How does a binder grip a helical surface where arginines and acidic side chains crowd around aromatic rings? Covering a charge strips away its water, a cost that a well-placed partner must repay. This is the problem a bacterial DUF5069 domain-containing protein poses for a nanobody.

The target sequence is MVGLRGPREEVAGLVYFGRMVDKVRLERAGKLPEEYRANLGQAFDRACCEFLGVDYEKLRGRVGEGGTDEEILQWCEGEGRRRDAGERKIWSEYLSKRGWRDEMADRLIFRKKEAGWEGRGEIQTFFDYIDADEGRSW

The starting nanobody is EVQLVESGGGLVQPGGSLTLSCAASGFTFSTYYMAWYRQAPGKKRELVAYIYSSGSTDYMKSVKGRFTISRDNAKNSVYLQMNSLRAEDTAVYYCAADQKFSFDEYWGQGTLVTVSS

Structure prediction before any mutation:
């Protein structure tokens, strides 16, 4: 989908944030498919907002005012919790590995089965699942 | 905002049956994948059964053929029919919600199932 980054792409060392912002931009432009709209502010969006200490609806409002990813992240730092490079790295490594040997691993197995991907051993995390579902290499 | 409330737990004899219910609110239920998990004393919480928004289902091997997950989108509810119950099925059972592009889990308080003579 044009204008939607994968979950691994970084903004200032932070995975997922760019994708979260892209979903808001696409939604405001009327270009976000219905199946994506239902999860806005949920799951990894919520995890990202909790890490930054910001309210998702306020973030939506800020994205609507325009600006670059970096400007929006700087706004998050002023509104919530400033996270140093070490904190961003730890959180990013954690999030990128969800579904691997954790409490979500069996769910990923079922999701792969539903998608016809039982034989795809390279899909080991939910980030991998999202990339595969959206036709990206990782 | 998301709420999941489990019910239907209780004491049952080995070989017996029990139906668990989960009432959901705070989201568009028909687009969610739903799951039952369980946690036995001293054990990690484990996935039991999964139902997709399409209505398709998957089961862990330990319960396949004995348990059936189902959903009623009009009632925002998911069910677990448990048959041929065994002592090892004794656990607190939890309802969980998930979406295709969302991997967060919402949990209820759980409902206790005890399988004992």
């Amino acid at each position: 989908m044009v204008g939607l980054r994968g979950p691994r792409e970084e903004v200032a060392g932070l995975v997922y944030f760019g994708r979260m912002v892209d979903k808001v931009r696409l939604e405001r432009a009327g270009k976000l498919p219905e199946e994506y709209r239902a999860n806005l502010g949920q799951a990894f969006d919520r995890a990202c907002c909790e890490f930054l200490g910001v309210d998702y609806e306020k973030l939506r409002g800020r994205v609507g005012e325009g600006g670059t990813d970096e400007e929006i992240l700087q706004w998050c730092e002023g509104e919530g919790r400033r996270r140093d490079a070490g904190e961003r790295k730890i959180w990013s490594e954690y999030l990128s590995k969800r579904g691997w040997r954790d409490e979500m691993a069996d769910r990923l197995i079922f999701r792969k089965k539903e998608a016809g991907w039982e034989g795809r051993g390279e899909i080991q995390t939910f980030f991998d699942y999202i990339d595969a579902d959206e036709g990206r290499s990782w | 905002e998301v709420q999941l409330v489990e019910s239907g737990g209780g004491l049952v004899q080995p070989g017996g049956s029990l139906t668990l219910s989960c009432a959901a609110s705070g989201f568009t239920f028909s687009t969610y994948y739903m799951a039952w998990y369980r946690q036995a004393p001293g054990k990690k919480r484990e996935l039991v059964a999964y139902i997709y928004s399409s209505g398709s289902t998957d089961y862990m091997k330990s319960v396949k053929g004995r348990f059936t997950i189902s959903r009623d989108n009009a009632k925002n509810s998911v069910y677990l029919q448990m048959n041929s119950l065994r002592a090892e099925d004794t656990a607190v059972y939890y309802c969980a919600a998930d979406q295709k592009f969302s991997f967060d889990e919402y949990w209820g308080q759980g409902t206790l199932v005890t399988v004992s003579s």

All structures and outcomes here come from computation, not experiment. Numbering runs sequentially along each chain. Every mutation is in the binder and is judged against the parent, the best design so far.

What does Lys100Asp do in CDR3? It gives a poorer predicted binder. The lysine forms a salt bridge with target Asp133, and its backbone hydrogen-bonds to target Arg111. The variant cannot be placed reliably, but reversing the charge plausibly turns attraction into repulsion.

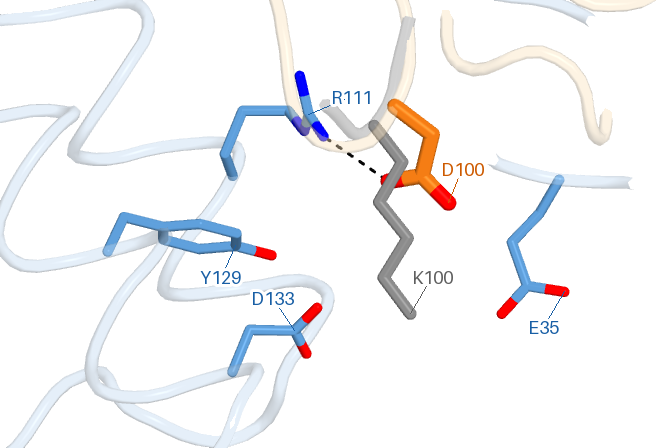
Lys100Asp, old side chain gray and new orange, with target Arg111 and Asp133 in blue. Only one of the repeated predictions is pictured each time, with dashes for its possible hydrogen bonds; the text counts only contacts that most of the models share.

How does Tyr33Asp/Lys100Arg fare? This is a far poorer predicted binder, with no dependable pose. Arginine keeps the positive charge, so suspicion falls on losing the CDR1 ring that lies against target Arg111, though neither mutation is tested alone.

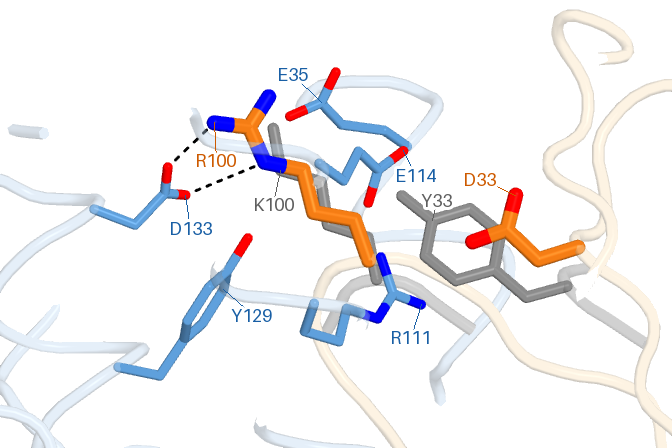
Tyr33Asp/Lys100Arg with target Arg111, Glu114 and Asp133.

What about Tyr32Gln/Lys100Glu? The pair makes a poorer predicted binder. CDR1 position 32 only grazes the target before and after. Glu100 loses the lysine's bonds to target Arg111 and Asp133, merely brushing target Asn39, and binder Phe103 leaves target Met104.

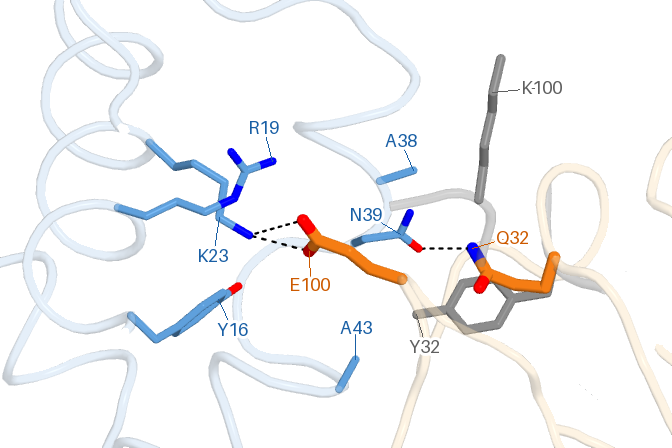
Tyr32Gln/Lys100Glu, the old binder overlaid on the new pose, with target Ala38 and Asn39.

What follows from Phe103Leu/Glu105Ile in CDR3? A poorer predicted binder results. Phe103 rests against target Phe44, Met104 and Phe126, while Glu105 hardly reaches target Arg46. Leucine may fit that patch less well, but the new pose is too uncertain to tell.

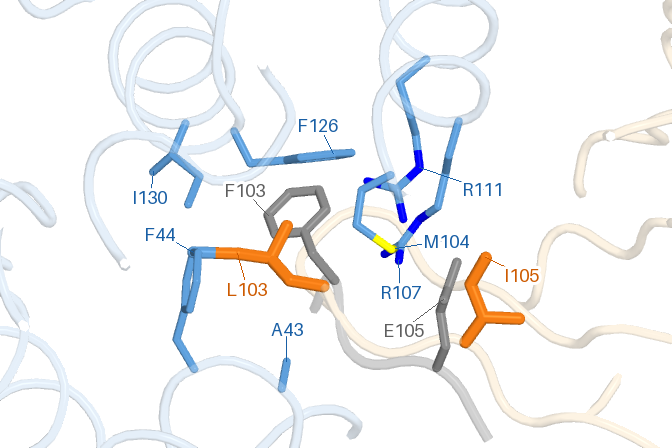
Phe103Leu/Glu105Ile with target Phe44, Met104 and Phe126.

How does Ser53Arg/Phe101Tyr compare? It is a better predicted binder and becomes the parent. In CDR3, Tyr101 keeps the ring's contacts with target Glu35, Tyr36 and Asp133, hydrogen-bonds to the latter two, and reaches target Ile130 and Glu134. Binder Lys100 also gains a salt bridge to target Glu35. Position 53 in CDR2 has no stable contact either way, so the new hydroxyl is the likelier cause, though it is not isolated.

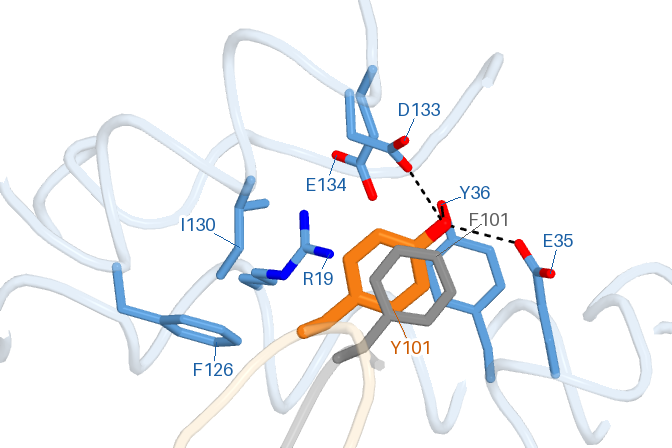
Phe101Tyr with target Glu35, Tyr36, Ile130 and Asp133.

Where does Lys100Tyr/Tyr106Phe lead? To a far poorer predicted binder. Tyr100 hydrogen-bonds to target Asp133 but, being neutral, cannot keep the salt bridges to it and to target Glu35. CDR3 position 106 still leans on target Arg46, although binder Asp104 loses its bridge there. The lost charge pairs probably matter.

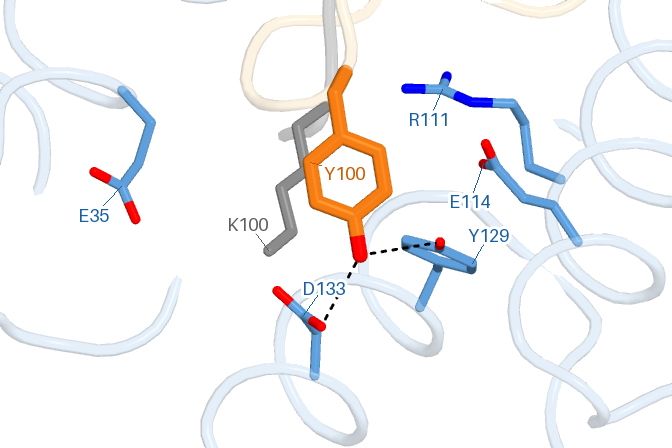
Lys100Tyr with target Glu35, Arg111 and Asp133.

What happens with Tyr101Ile? The variant is a poorer predicted binder. Isoleucine retains only the packing against target Tyr36. With neither ring nor hydroxyl, it apparently cannot span the gap to target Asp133 or satisfy the polar groups there.

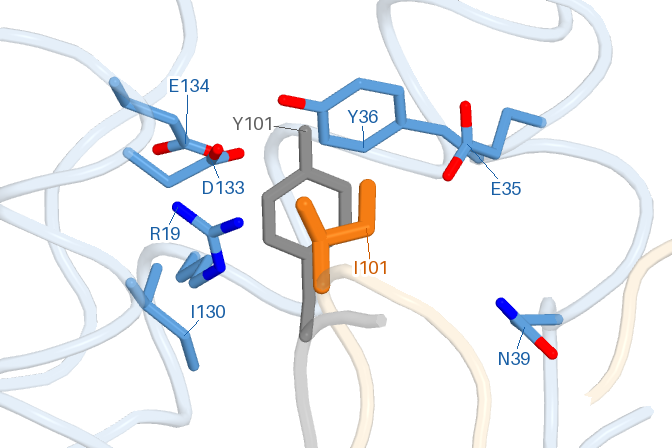
Tyr101Ile with target Tyr36, Ile130 and Asp133.

And Tyr101Phe/Asp104Ser? Together they yield a poorer predicted binder. The ring at 101 still packs but loses its hydrogen bonds, and Ser104 in CDR3 gives up the salt bridge to target Arg46. Either loss could be responsible, and gains elsewhere, including a bridge from binder Arg53 to target Glu114, do not compensate.

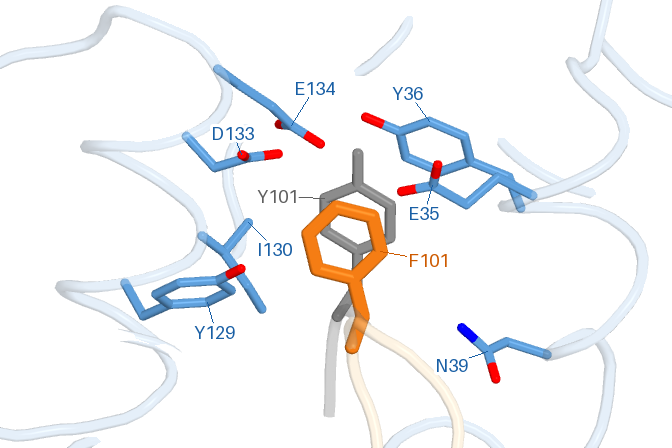
Tyr101Phe with target Tyr36, Tyr129, Ile130 and Asp133.

What does Thr31Lys bring to CDR1? Predicted binding is essentially unchanged, and the parent stays. Threonine skims target Ala38, whereas lysine forms a salt bridge with target Glu34. A pair at the rim may earn little because water competes for both charges.

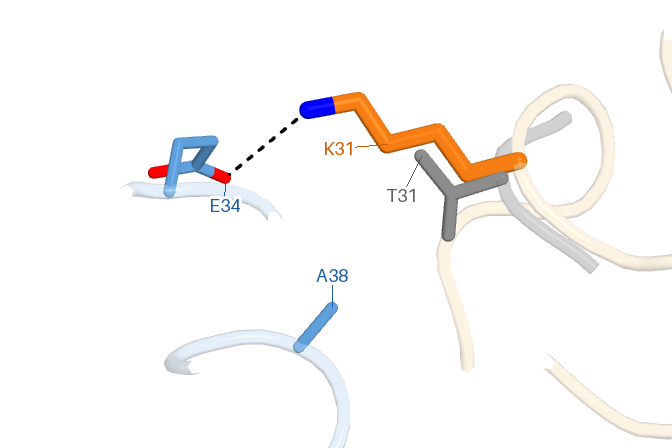
Thr31Lys with target Glu34 and Ala38.

How does Phe103Asn turn out? It makes a better predicted binder and is carried forward. The ring lies against target Met104 and Phe126; asparagine instead settles against target Ala43 and Phe44 and hydrogen-bonds to target Arg98 through both side chain and backbone. Among other shifts, binder Tyr50 trades packing on target Arg111 for a hydrogen bond. This greasy-looking patch seems to reward a small amide that can reach its polar groups.

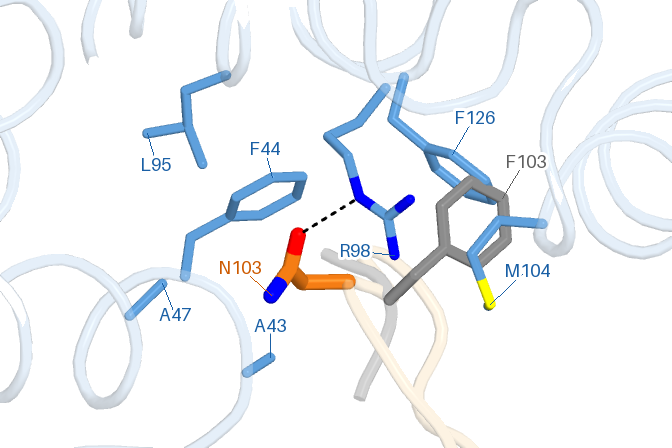
Phe103Asn with target Ala43, Phe44, Arg98 and Met104.

What is the effect of Tyr50Phe in CDR2? The result is a far poorer predicted binder. The ring still meets target Arg107 and Phe110, but the hydrogen bond to target Arg111 goes with the hydroxyl. Binder Asn103 and Asp104 also lose bonds to target Arg98 and Arg46, suggesting that one hydroxyl helps seat the wider interface.

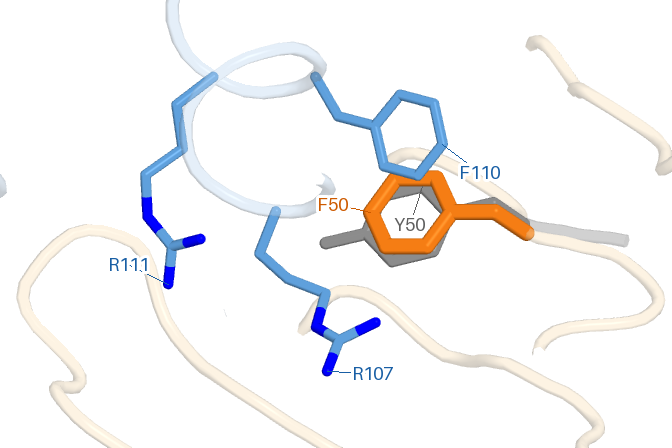
Tyr50Phe with target Arg107, Phe110 and Arg111.

What comes of Asp104Glu/Glu105Gln? A better predicted binder emerges and takes over as parent. Glu104, one carbon longer, keeps the bridge to target Arg46, packs against it and target Ala43, and hydrogen-bonds to that alanine's backbone. Gln105 gives up a salt bridge to target Arg107 but stays against it, while binder Arg53 pairs with target Glu114. Extra reach may explain the gain, though the two mutations cannot be separated.

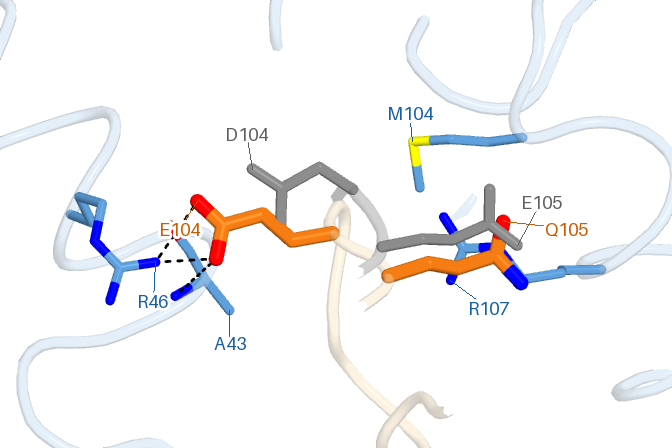
Asp104Glu/Glu105Gln with target Ala43, Arg46 and Arg107.

How about Tyr33Lys/Glu104Gln? It is a far poorer predicted binder whose placement is unresolved. In the parent, Tyr33 lies against target Arg111 and hydrogen-bonds to target Glu114. Lysine would bring positive charge near that arginine, and neutral Gln104 cannot form a salt bridge with target Arg46. Both may contribute.

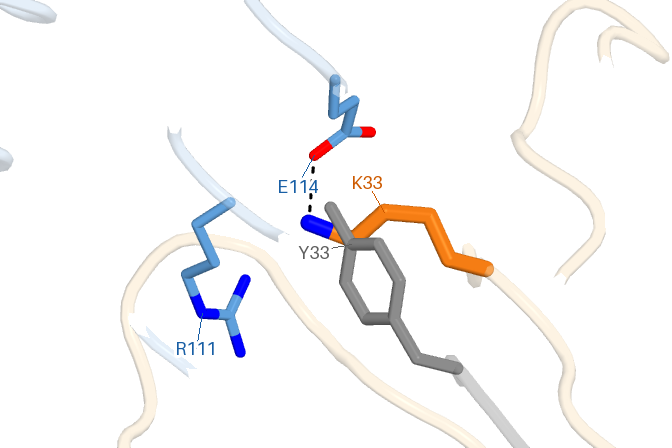
Tyr33Lys with target Arg111 and Glu114.

What does Lys100Val change? It leaves a far poorer predicted binder, without a trustworthy pose. Lysine lies along target Tyr129 and pairs with target Asp133. Short, branched and uncharged, valine presumably does neither job.

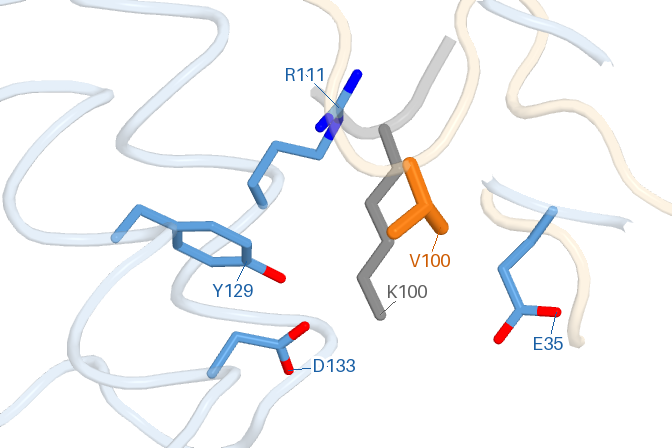
Lys100Val with target Tyr129 and Asp133.

How does the design respond to Tyr33Asp/Tyr101Arg? It becomes a far poorer predicted binder. In place of the rings, Asp33 bridges to target Arg111, and Arg101 to target Glu35, Asp133 and Glu134. Yet each also approaches a like charge, target Glu114 and Arg19 respectively, and several CDR3 hydrogen bonds involving backbone disappear. Where charges are so mixed, new salt bridges may cost more than they return.

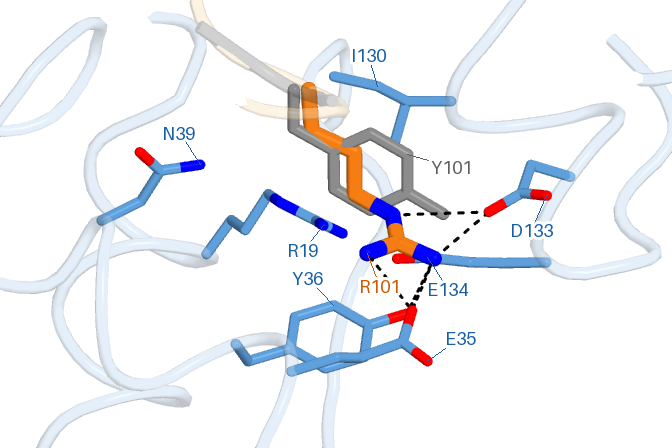
Tyr101Arg with target Arg19, Glu35, Asp133 and Glu134.

What does Tyr52Phe/Lys100Pro produce? A far poorer predicted binder, with no clear pose. Tyr52 in CDR2 packs against target Phe110 and Glu114, which phenylalanine might also manage. Proline is the stronger suspect, since it removes the charge and constrains a backbone that bonds to target Arg111.

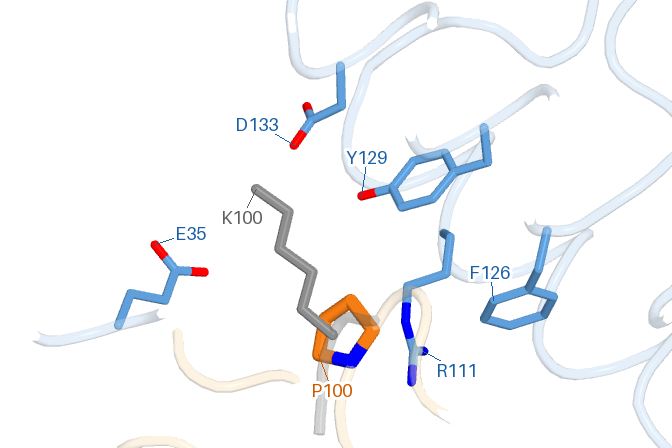
Lys100Pro, the variant overlaid on the parent's pose, with target Arg111, Tyr129 and Asp133.

Where does Asn103Pro leave the design? It is a poorer predicted binder. In this parent, Asn103 hydrogen-bonds to the backbone of target Phe44 and, through its own backbone, to target Arg107. Proline still touches target Ala43 and Met104 but makes neither bond. Binder Asp98 and Ser102 also lose bonds to target Arg107, perhaps because the loop changes shape.

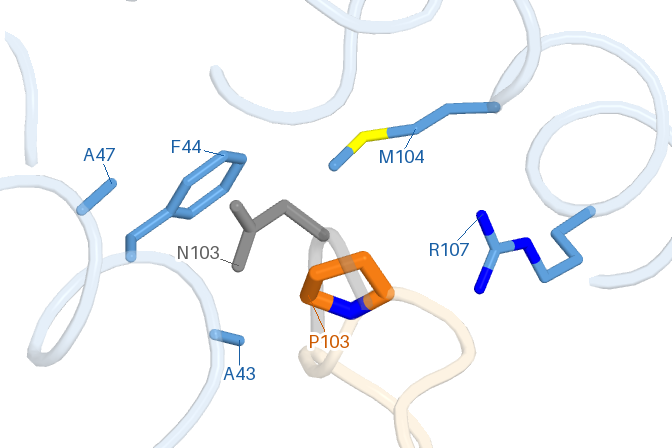
Asn103Pro with target Ala43, Phe44, Met104 and Arg107.

The best design carries Ser53Arg/Phe101Tyr/Phe103Asn/Asp104Glu/Glu105Gln. It is a far better predicted binder than the start, with a confidently modelled interface.

Its sequence is EVQLVESGGGLVQPGGSLTLSCAASGFTFSTYYMAWYRQAPGKKRELVAYIYRSGSTDYMKSVKGRFTISRDNAKNSVYLQMNSLRAEDTAVYYCAADQKYSNEQYWGQGTLVTVSS

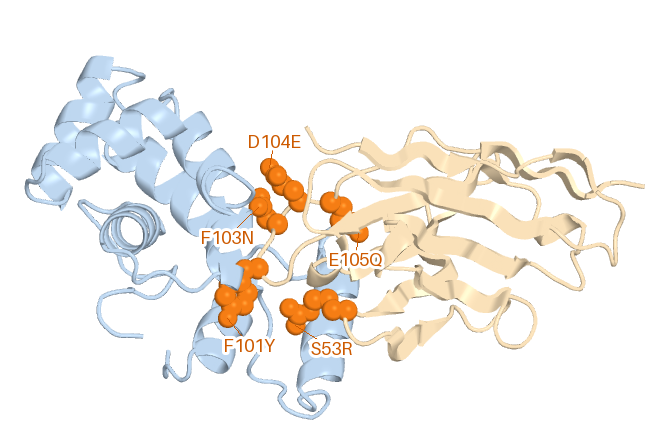
The final complex, target pale blue and binder pale orange, with side chains that differ from the start as orange spheres.

What, then, does this target want? In CDR3, the predictions favor lysine at 100 to pair with target Asp133, tyrosine at 101 to pack and hydrogen-bond beside it, a small amide at 103, and an acid at 104 facing target Arg46, best seen as Glu104 alongside Gln105. Binder Asp98, never varied, bridges target Arg107 and Arg111. In the other loops, they favor keeping Tyr33 and especially the hydroxyl of Tyr50, which join binder Tyr52 and Arg53 around target Phe110, Arg111 and Glu114.

They disfavor replacing binder Lys100, putting proline at 100 or 103, and trading interface tyrosines for charged residues. On this surface, side chains that both pack and make a well-placed polar bond are expected to serve better than extra salt bridges alone.